# Designing an antibody Fv against DNA polymerase V

The target is DNA polymerase V from Acidobacteriaceae: METPLDLTEFLIENKAATFLMRVEGDSMKDAGIHDGDLLVVDRSAKPVNGSVVVVAVNGEYTVKRLRRGPDCVWLDPANPRYQPLRVSVGEDLHVFGVVKHAIHTMR

The starting Fv: VH: QVQLQQPGAELVQPGTSVRLSCKASGYTFTSSSVHWVKQRPGQGLEWIGEIVPLIVLANYNEKFKTKATLTVDKSSSTAYMQLSSLTSEDSAVYYCTRLSIVLFAFLYWGQGTLVTVSA VL: DIQMTQSPASLSASVGETVTITCRASGNDNYYIAWYQQKQGKSPQLLVYNGDELLDGVPSRFSGSESGTQYSLKINSLQPEDFGSYYCQHSNLSSSTFGSGTKLELK

In silico complex, binder last:
């Protein structure tokens, strides 16, 4: 019999740098992130190739997968209906934090 | 072209407050955070804190939590830092800069504002 | 929080010499490492990001490296324009710490 988990201890590595954010839209559905999900976002985590990140695009936060190129980064949706966004040096895009968990509420 | 414009100097009296400005141009202000760095004469660089303009979230180095207050005016694309209860220890150059996500480093810097606290 | 111990604090060298500046972080983490040069009276200028990657336009005589929690900036065959102050930086998405600096002076 497994010991019950402490949700805070399980989900949160750095409480001071961790934020909860609500998902709107379906651009990441093939990564298991759905409209209305609650994201656990860590601002102290290092974004690496393959990280799911919260980024500011056109004045709004959105969720993308980060893919590093030699002179840029790509922000990839996980939904074939959406297009990747290329960010080159000098174009700067705010990455708010790294998504560590997505919590889907069952109805 | 990305630019961060700061006034060159401020002469202020001890015990007062001063508000430093950092006017951004050449990029969408709400798409990048603004960071502040202190440098006393002949000394090294100290990170003060950052402000995320999109949600107006400030994060501070603990050393500066009671000294500095970071704000933004989105309509003028300007970040501000207020320094309170000024002493001679606050005499320094104060830089604003921004984080590049491609580089994860401070690529663009303001010219710095020299704050001189004197009676 | 992570401390950055930078050494040496000052260094005298002649044109043509090779020098190495080091920084040590106080612990393992998921942070990014950068190196900056600062000429007297000027803003800092980025040289190296992500530990070992040169910013475009930085001469190839500069190189960054890392081993565990120790990071190094090496300058091969010093030129007159290389004299000034050097700082390492340890950062994540929401916080940053600079090393204490190294003043590189002409012998």
């Amino acid at each position: 019999m497994e010991t019950p988990l402490d949700l805070t201890e399980f989900l949160i590595e750095n409480k001071a740098a961790t934020f909860l954010m609500r998902v709107e839209g379906d651009s990441m559905k093939d990564a298991g992130i759905h409209d209305g999900d609650l994201l656990v976002v860590d601002r102290s985590a290092k974004p690496v190739n393959g990280s799911v990140v919260v980024v500011a695009v056109n004045g709004e936060y959105t969720v993308k997968r980060l893919r590093r190129g030699p002179d840029c980064v790509w922000l990839d949706p996980a939904n074939p209906r959406y297009q990747p966004l290329r960010v080159s040096v000098g174009e700067d895009l705010h990455v708010f934090g790294v998504v560590k968990h997505a919590i889907h509420t069952m109805r | 072209q990305v630019q961060l414009q700061q006034p060159g100097a401020e002469l202020v009296q001890p015990g007062t407050s001063v508000r430093l400005s950092c006017k951004a141009s050449g990029y969408t202000f709400t798409s990048s955070s603004v960071h502040w760095v202190k440098q006393r004469p002949g000394q090294g660089l100290e990170w003060i804190g950052e402000i995320v303009p999109l949600i107006v979230l400030a994060n501070y180095n603990e050393k500066f939590k009671t000294k500095a207050t970071l704000t933004v005016d989105k309509s003028s694309s300007t970040a501000y830092m207020q320094l309170s209860s000024l002493t001679s220890e606050d005499s320094a150059v104060y830089y604003c800069t921004r984080l590049s996500i491609v580089l994860f480093a401070f690529l663009y810097w303001g010219q710095g504002t020299l704050v001189t606290v004197s009676a | 929080d992570i401390q950055m111990t930078q050494s040496p604090a000052s260094l005298s060298a002649s044109v043509g010499e090779t020098v190495t500046i080091t920084c040590r972080a106080s612990g393992n983490d998921n942070y990014y490492i950068a190196w900056y040069q600062q000429k007297q009276g000027k803003s800092p200028q980025l040289l190296v990001y992500n530990g070992d990657e040169l910013l475009d336009g930085v001469p190839s005589r500069f190189s960054g490296s890392e081993s565990g929690t120790q990071y190094s900036l090496k300058i091969n065959s010093l030129q007159p324009e290389d004299f000034g102050s050097y700082y390492c930086q340890h950062s994540n998405l929401s916080s940053s710490t600079f090393g204490s600096g190294t003043k590189l002076e002409l012998k």

All structures here are computed, and each outcome is a prediction based on the modelled interface rather than a measurement.

## CDR-H2 and the aromatic patch

The first mutant is H:I55V. (H: and L: mark the antibody's heavy and light chains, each numbered sequentially; target residues have no prefix.) H:I55 packs against Y61 and F96. Given this mutation, the model expects essentially unaltered binding, so the starting design remains the template, the best design so far. Valine keeps Y61 but loses F96, suggesting that this extra reach matters little.

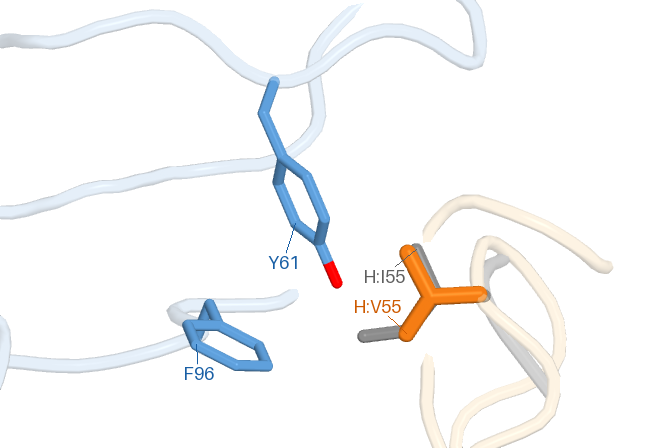
H:I55V beside Y61 and F96, with the old side chain in gray, the new one in orange and target residues in blue. Here and below, any dashes link polar atoms that lie close in one sampled model; some don't hold up in repeat predictions, and the text doesn't count them.

## CDR-H3 beside P47

H:F104N replaces a ring resting on P47 and R68. In terms of predicted binding, it is neither a gain nor a loss, and the template stays. Asparagine only grazes R68, and a hydrogen bond from the L:L93 backbone to R43 disappears. The ring appears dispensable.

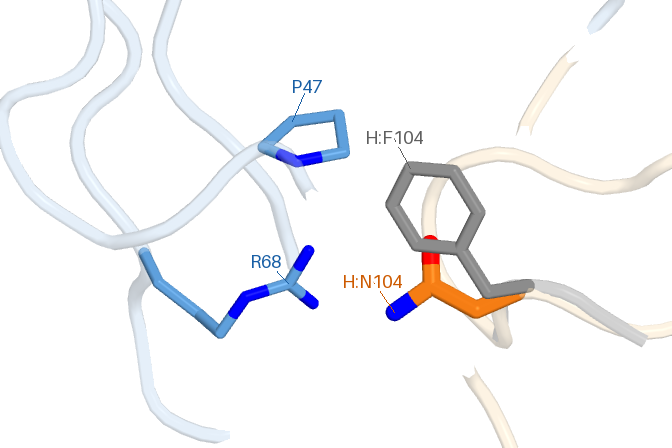
H:F104N with P47 and R68.

## Heavy-chain contacts around R43 and F96

H:E50D, H:I55F and H:S100H come together. H:E50 forms a salt bridge with R43, H:I55 lies against Y61 and F96, and H:S100 hydrogen-bonds to D92. If these mutations go ahead, the template is predicted to be by far the better binder. The model cannot place the mutant confidently, so its contacts are unknown. A shorter acid might miss R43, or the new rings might crowd the interface, but both are guesses.

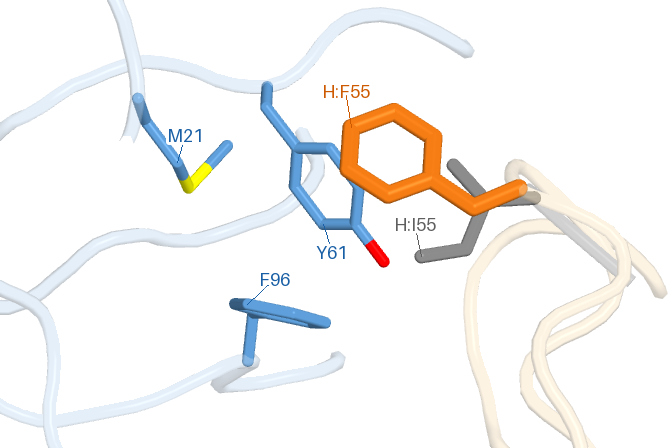
H:I55F with M21, Y61 and F96.

H:N59W changes a residue that only brushes R43. The model expects improved binding, and this mutant becomes the template. Tryptophan packs against F19, R43 and F96, while H:L57 gives up F19 and F96. The broad indole probably covers this patch better, since it suits both aromatic neighbors and an arginine's flat side.

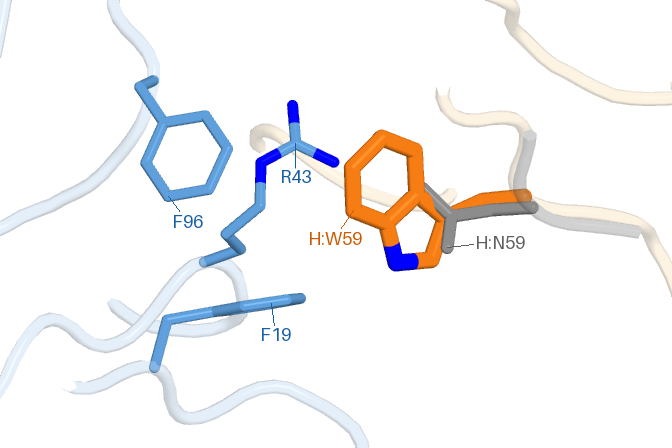
H:N59W with F19, R43 and F96.

The next mutant combines H:L54F, H:W59N and L:L93S. H:L54 sits on G59, E60 and Y61, H:W59 covers F19, R43 and F96, and L:L93 packs against R43, P47, V95 and G97. For predicted binding, this is a step backward from the template. Phenylalanine keeps the leucine's partners, but asparagine hardly reaches R43, and serine retains only R43 packing. H:L57 regains F96. Undoing the tryptophan likely explains some of the loss, and emptying the space that L:L93 fills may add to it.

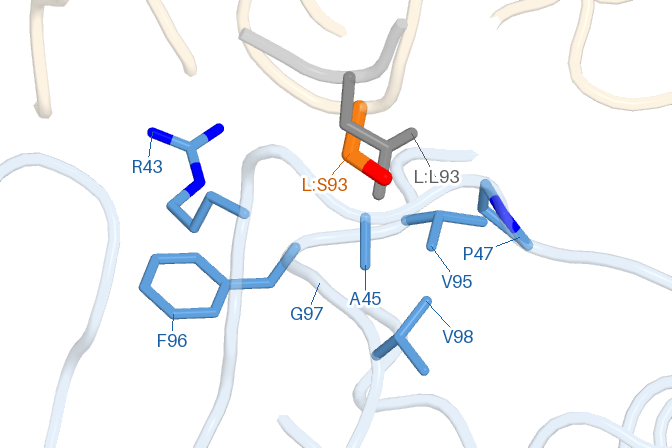
L:L93S with R43, A45, P47 and V95 through V98.

## Around G59, D92 and P47

H:L54Q, H:R98M and L:Y32R alter separate sites. H:L54 rests on G59 through Y61, H:R98 hydrogen-bonds to the D92 backbone, and L:Y32 packs on K46 while bonding to R68 and the P47 backbone. With these mutations, the template is expected to remain the better binder.

Glutamine shifts toward A56 through G59, methionine merely packs on D92, and the new arginine scarcely meets K46. L:Y31 picks up A45 and K46, while H:I55 loses F96. Lost hydrogen bonds and a positive charge near K46 and R68 are plausible costs, though their shares cannot be separated.

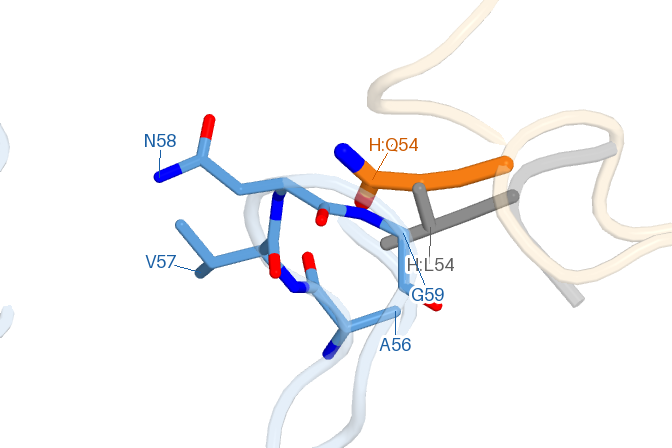
H:L54Q with A56, V57, N58 and G59, the old binder overlaid on the new pose.

H:S32N swaps a serine in faint contact with H94. The model expects much the same binding, leaving the template in place. Asparagine hydrogen-bonds to the D92 backbone, but an exposed polar group trades away bonds to water, which may cancel the benefit.

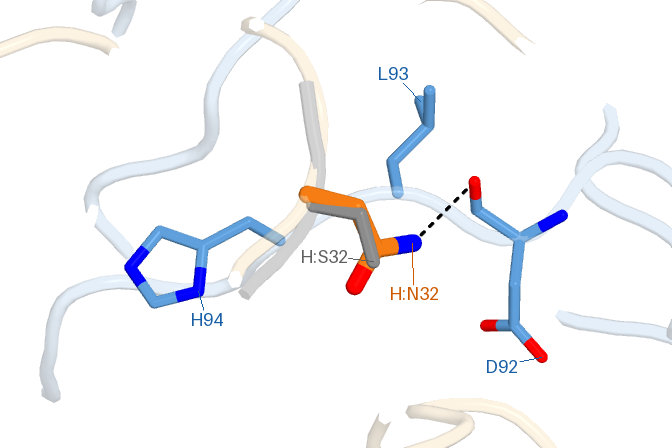
H:S32N with D92, L93 and H94.

## CDR-L3 at R43

L:S94E changes a residue that packs on R43 and pairs with it backbone to backbone. Predicted binding neither gains nor loses, so the mutation is not kept. Glutamate preserves both interactions and adds A17, while H:S31 gains a bond to the N58 backbone. No salt bridge forms with R43. The important contact here may be the backbone bond, which either residue can supply.

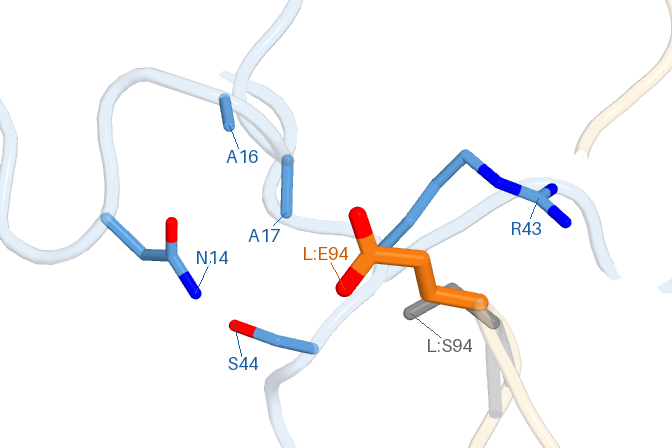
L:S94E with N14, A16, A17, R43 and S44.

## The V95 surface and CDR-L1

H:S31N, H:I101E and L:Y32S arrive together. H:S31 shares a backbone hydrogen bond with H94. H:I101 packs on V95 and bonds through its backbone to R68 and D92, while L:Y32 engages K46, P47 and R68. The template is predicted to outperform this mutant by a wide margin.

Asparagine now packs on D92, glutamate bonds to H94 and the V95 backbone, and serine barely reaches K46. Nearby, H:V102 gains L93 but loses R68, C72 and V87. Putting charge on a greasy surface may dislodge the CDR-H3 tip, although the other mutations could contribute.

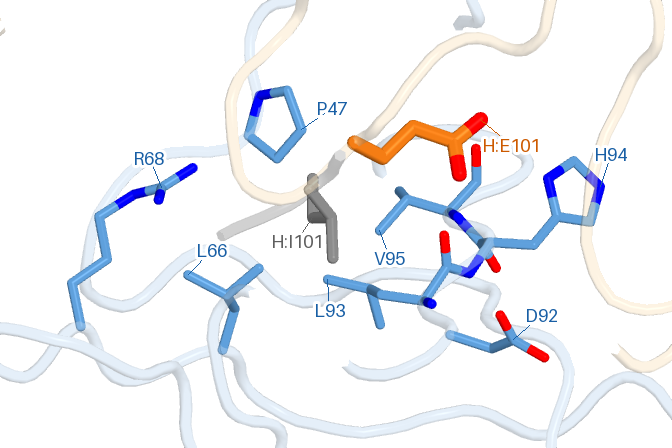
H:I101E with P47, L66, R68 and D92 through V95.

L:Y32W alone enlarges the ring that contacts K46, P47 and R68. Given this mutation, the model expects little change, and tyrosine stays. Tryptophan packs on K46 and P47 without the tyrosine's hydrogen bonds, and L:N30 also meets K46. Added packing may offset the missing bonds.

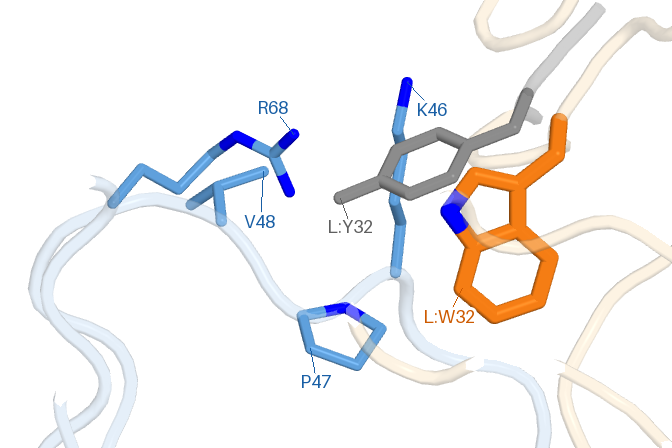
L:Y32W with K46, P47, V48 and R68.

## Around H94 and the G90 loop

H:V52A, H:P53T and L:D29K form the next mutant. H:V52 packs on H94, H:P53 has no stable target contact, and L:D29 just grazes K46. In terms of predicted binding, this is an improvement, and all three enter the template.

Alanine only skims Y61 and H94, threonine has no lasting partner, and lysine still grazes K46. Elsewhere, H:E50 gains a hydrogen bond to H94 and H:R98 one to the G90 backbone, while H:W59 loses F19. A smaller side chain and the loss of proline might let CDR-H2 settle differently, but no single mutation can take the credit.

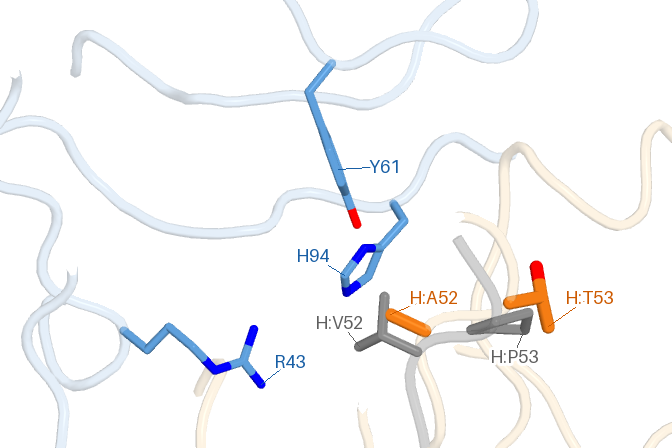
H:V52A and H:P53T with R43, Y61 and H94.

H:S31P, H:L99E and H:Y108W follow. H:S31 makes its backbone bond with H94, while H:L99 and H:Y108 lightly touch D92 and G90, respectively. With these in place, the template is expected to be the stronger binder.

Proline packs on A56 and D92 through H94, tryptophan meets V89 and G90, and glutamate finds no steady partner. H:T28 and H:S33 gain hydrogen bonds, but the H:S31 bond is gone and H:V102 leaves V87. Proline has no backbone NH to donate, and glutamate may be repelled by D92; either could outweigh the new contacts.

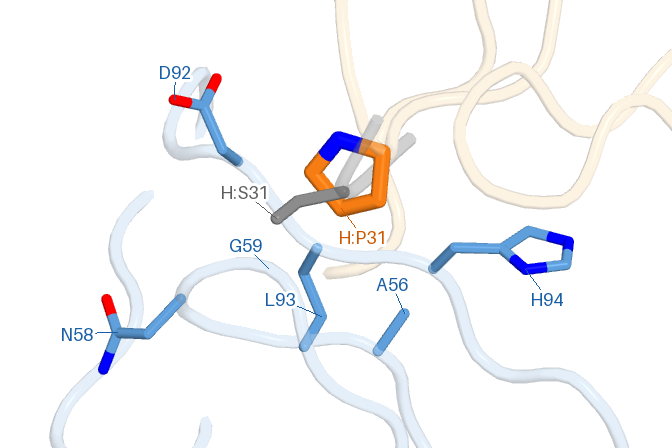
H:S31P with A56, N58, G59, D92, L93 and H94.

In H:S100F, H:L107A and L:Y31F, the old heavy-chain residues barely reach D92 and V89, respectively, while L:Y31 bonds to K46 through its backbone. Given this set, the model expects greatly diminished binding.

H:F100 spreads over G90 through D92, alanine makes no steady contact, and L:F31 keeps the backbone bond. H:L57 and H:W59 regain F19, but the H:E50 bond to H94, the H:R98 bond to G90 and H:S33 packing on H94 all vanish. A bulky ring against this acidic loop may push the partners out of register.

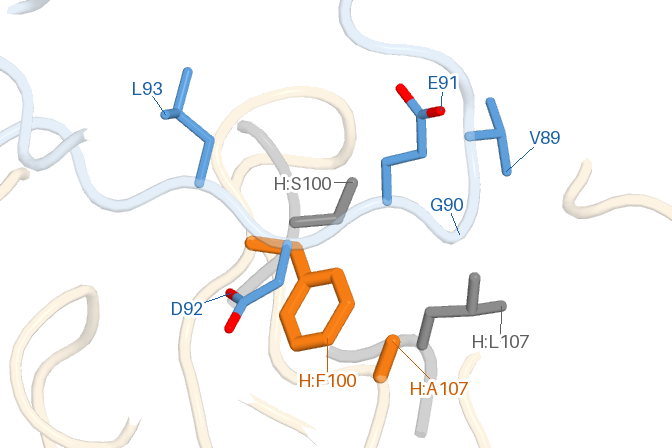
H:S100F and H:L107A with V89 through L93.

Next come H:I101N, H:Y108R and L:N92I. H:I101 packs on V87 and V95, with a backbone bond to D92; H:Y108 brushes G90, and L:N92 brushes S44. For predicted binding, this is a large step backward.

Asparagine moves to L93 through V95 and bonds to the V95 backbone, arginine has no stable partner, and isoleucine packs on S44. As in the previous mutant, F19 contacts return while those H94 and G90 contacts disappear. Both polar replacements of H:I101 accompany large predicted losses, hinting at a need for a hydrophobic residue, though neither is tested alone.

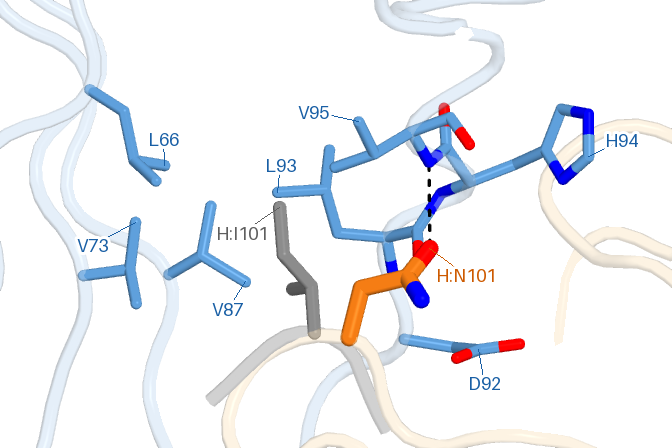
H:I101N with L66, V73, V87 and D92 through V95.

H:T28N changes a CDR-H1 residue with no steady target contact. If it goes ahead, the template is predicted to be outperformed, so it is carried forward. Asparagine only grazes D92, and H:R98 gains a hydrogen bond to the E91 backbone. The effect may be indirect, as these contacts explain little.

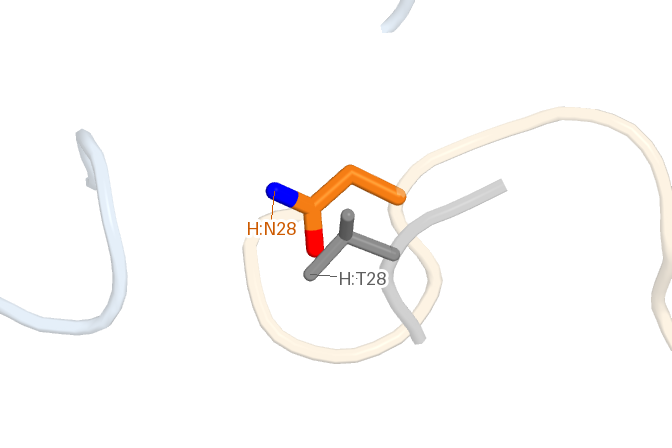
Close-up of H:T28N, with no target residue near enough to draw.

## What the target wants

The best design carries H:T28N, H:V52A, H:P53T, H:N59W and L:D29K. It is predicted to bind far better than the starting Fv, with moderate confidence in the modelled interface.

Its sequence: VH: QVQLQQPGAELVQPGTSVRLSCKASGYNFTSSSVHWVKQRPGQGLEWIGEIATLIVLAWYNEKFKTKATLTVDKSSSTAYMQLSSLTSEDSAVYYCTRLSIVLFAFLYWGQGTLVTVSA VL: DIQMTQSPASLSASVGETVTITCRASGNKNYYIAWYQQKQGKSPQLLVYNGDELLDGVPSRFSGSESGTQYSLKINSLQPEDFGSYYCQHSNLSSSTFGSGTKLELK

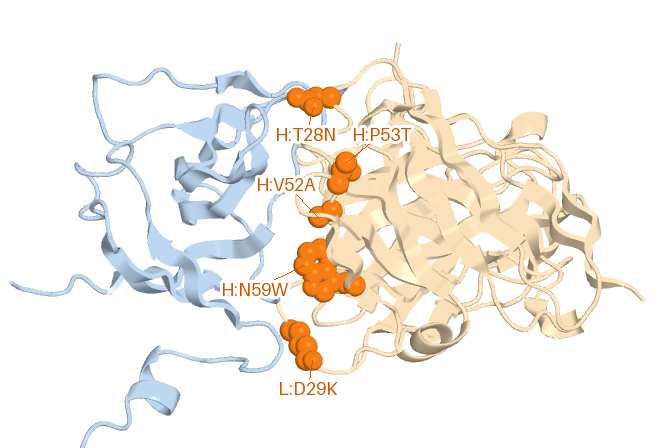
The final complex, with the target in pale blue, the binder in pale orange and side chains that differ from the start as orange spheres.

The predictions favor a broad aromatic at H:59, against R43, H94 and F96; tryptophan there is the best-explained gain. They also appear to favor hydrophobic side chains at H:I101 and H:V102 around V87, and at L:L93 against P47 and V95. The best design's polar anchors are H:E50, reaching R43 and H94, H:R98, reaching the G90 and E91 backbone, and the backbone bonds of H:S31 and L:S94. Tyrosine and tryptophan both suit L:32, and H:55, H:104, H:32 and L:94 each tolerate at least one substitution.

The warnings come from combined mutations and are less certain. The predictions favor avoiding polar residues at H:101, bulky rings at H:100, proline at H:31, and the loss of H:R98, the L:93 leucine or the L:32 ring. Extra contacts do not reliably improve predicted binding, especially when they displace the existing ones around H94 and the G90 loop.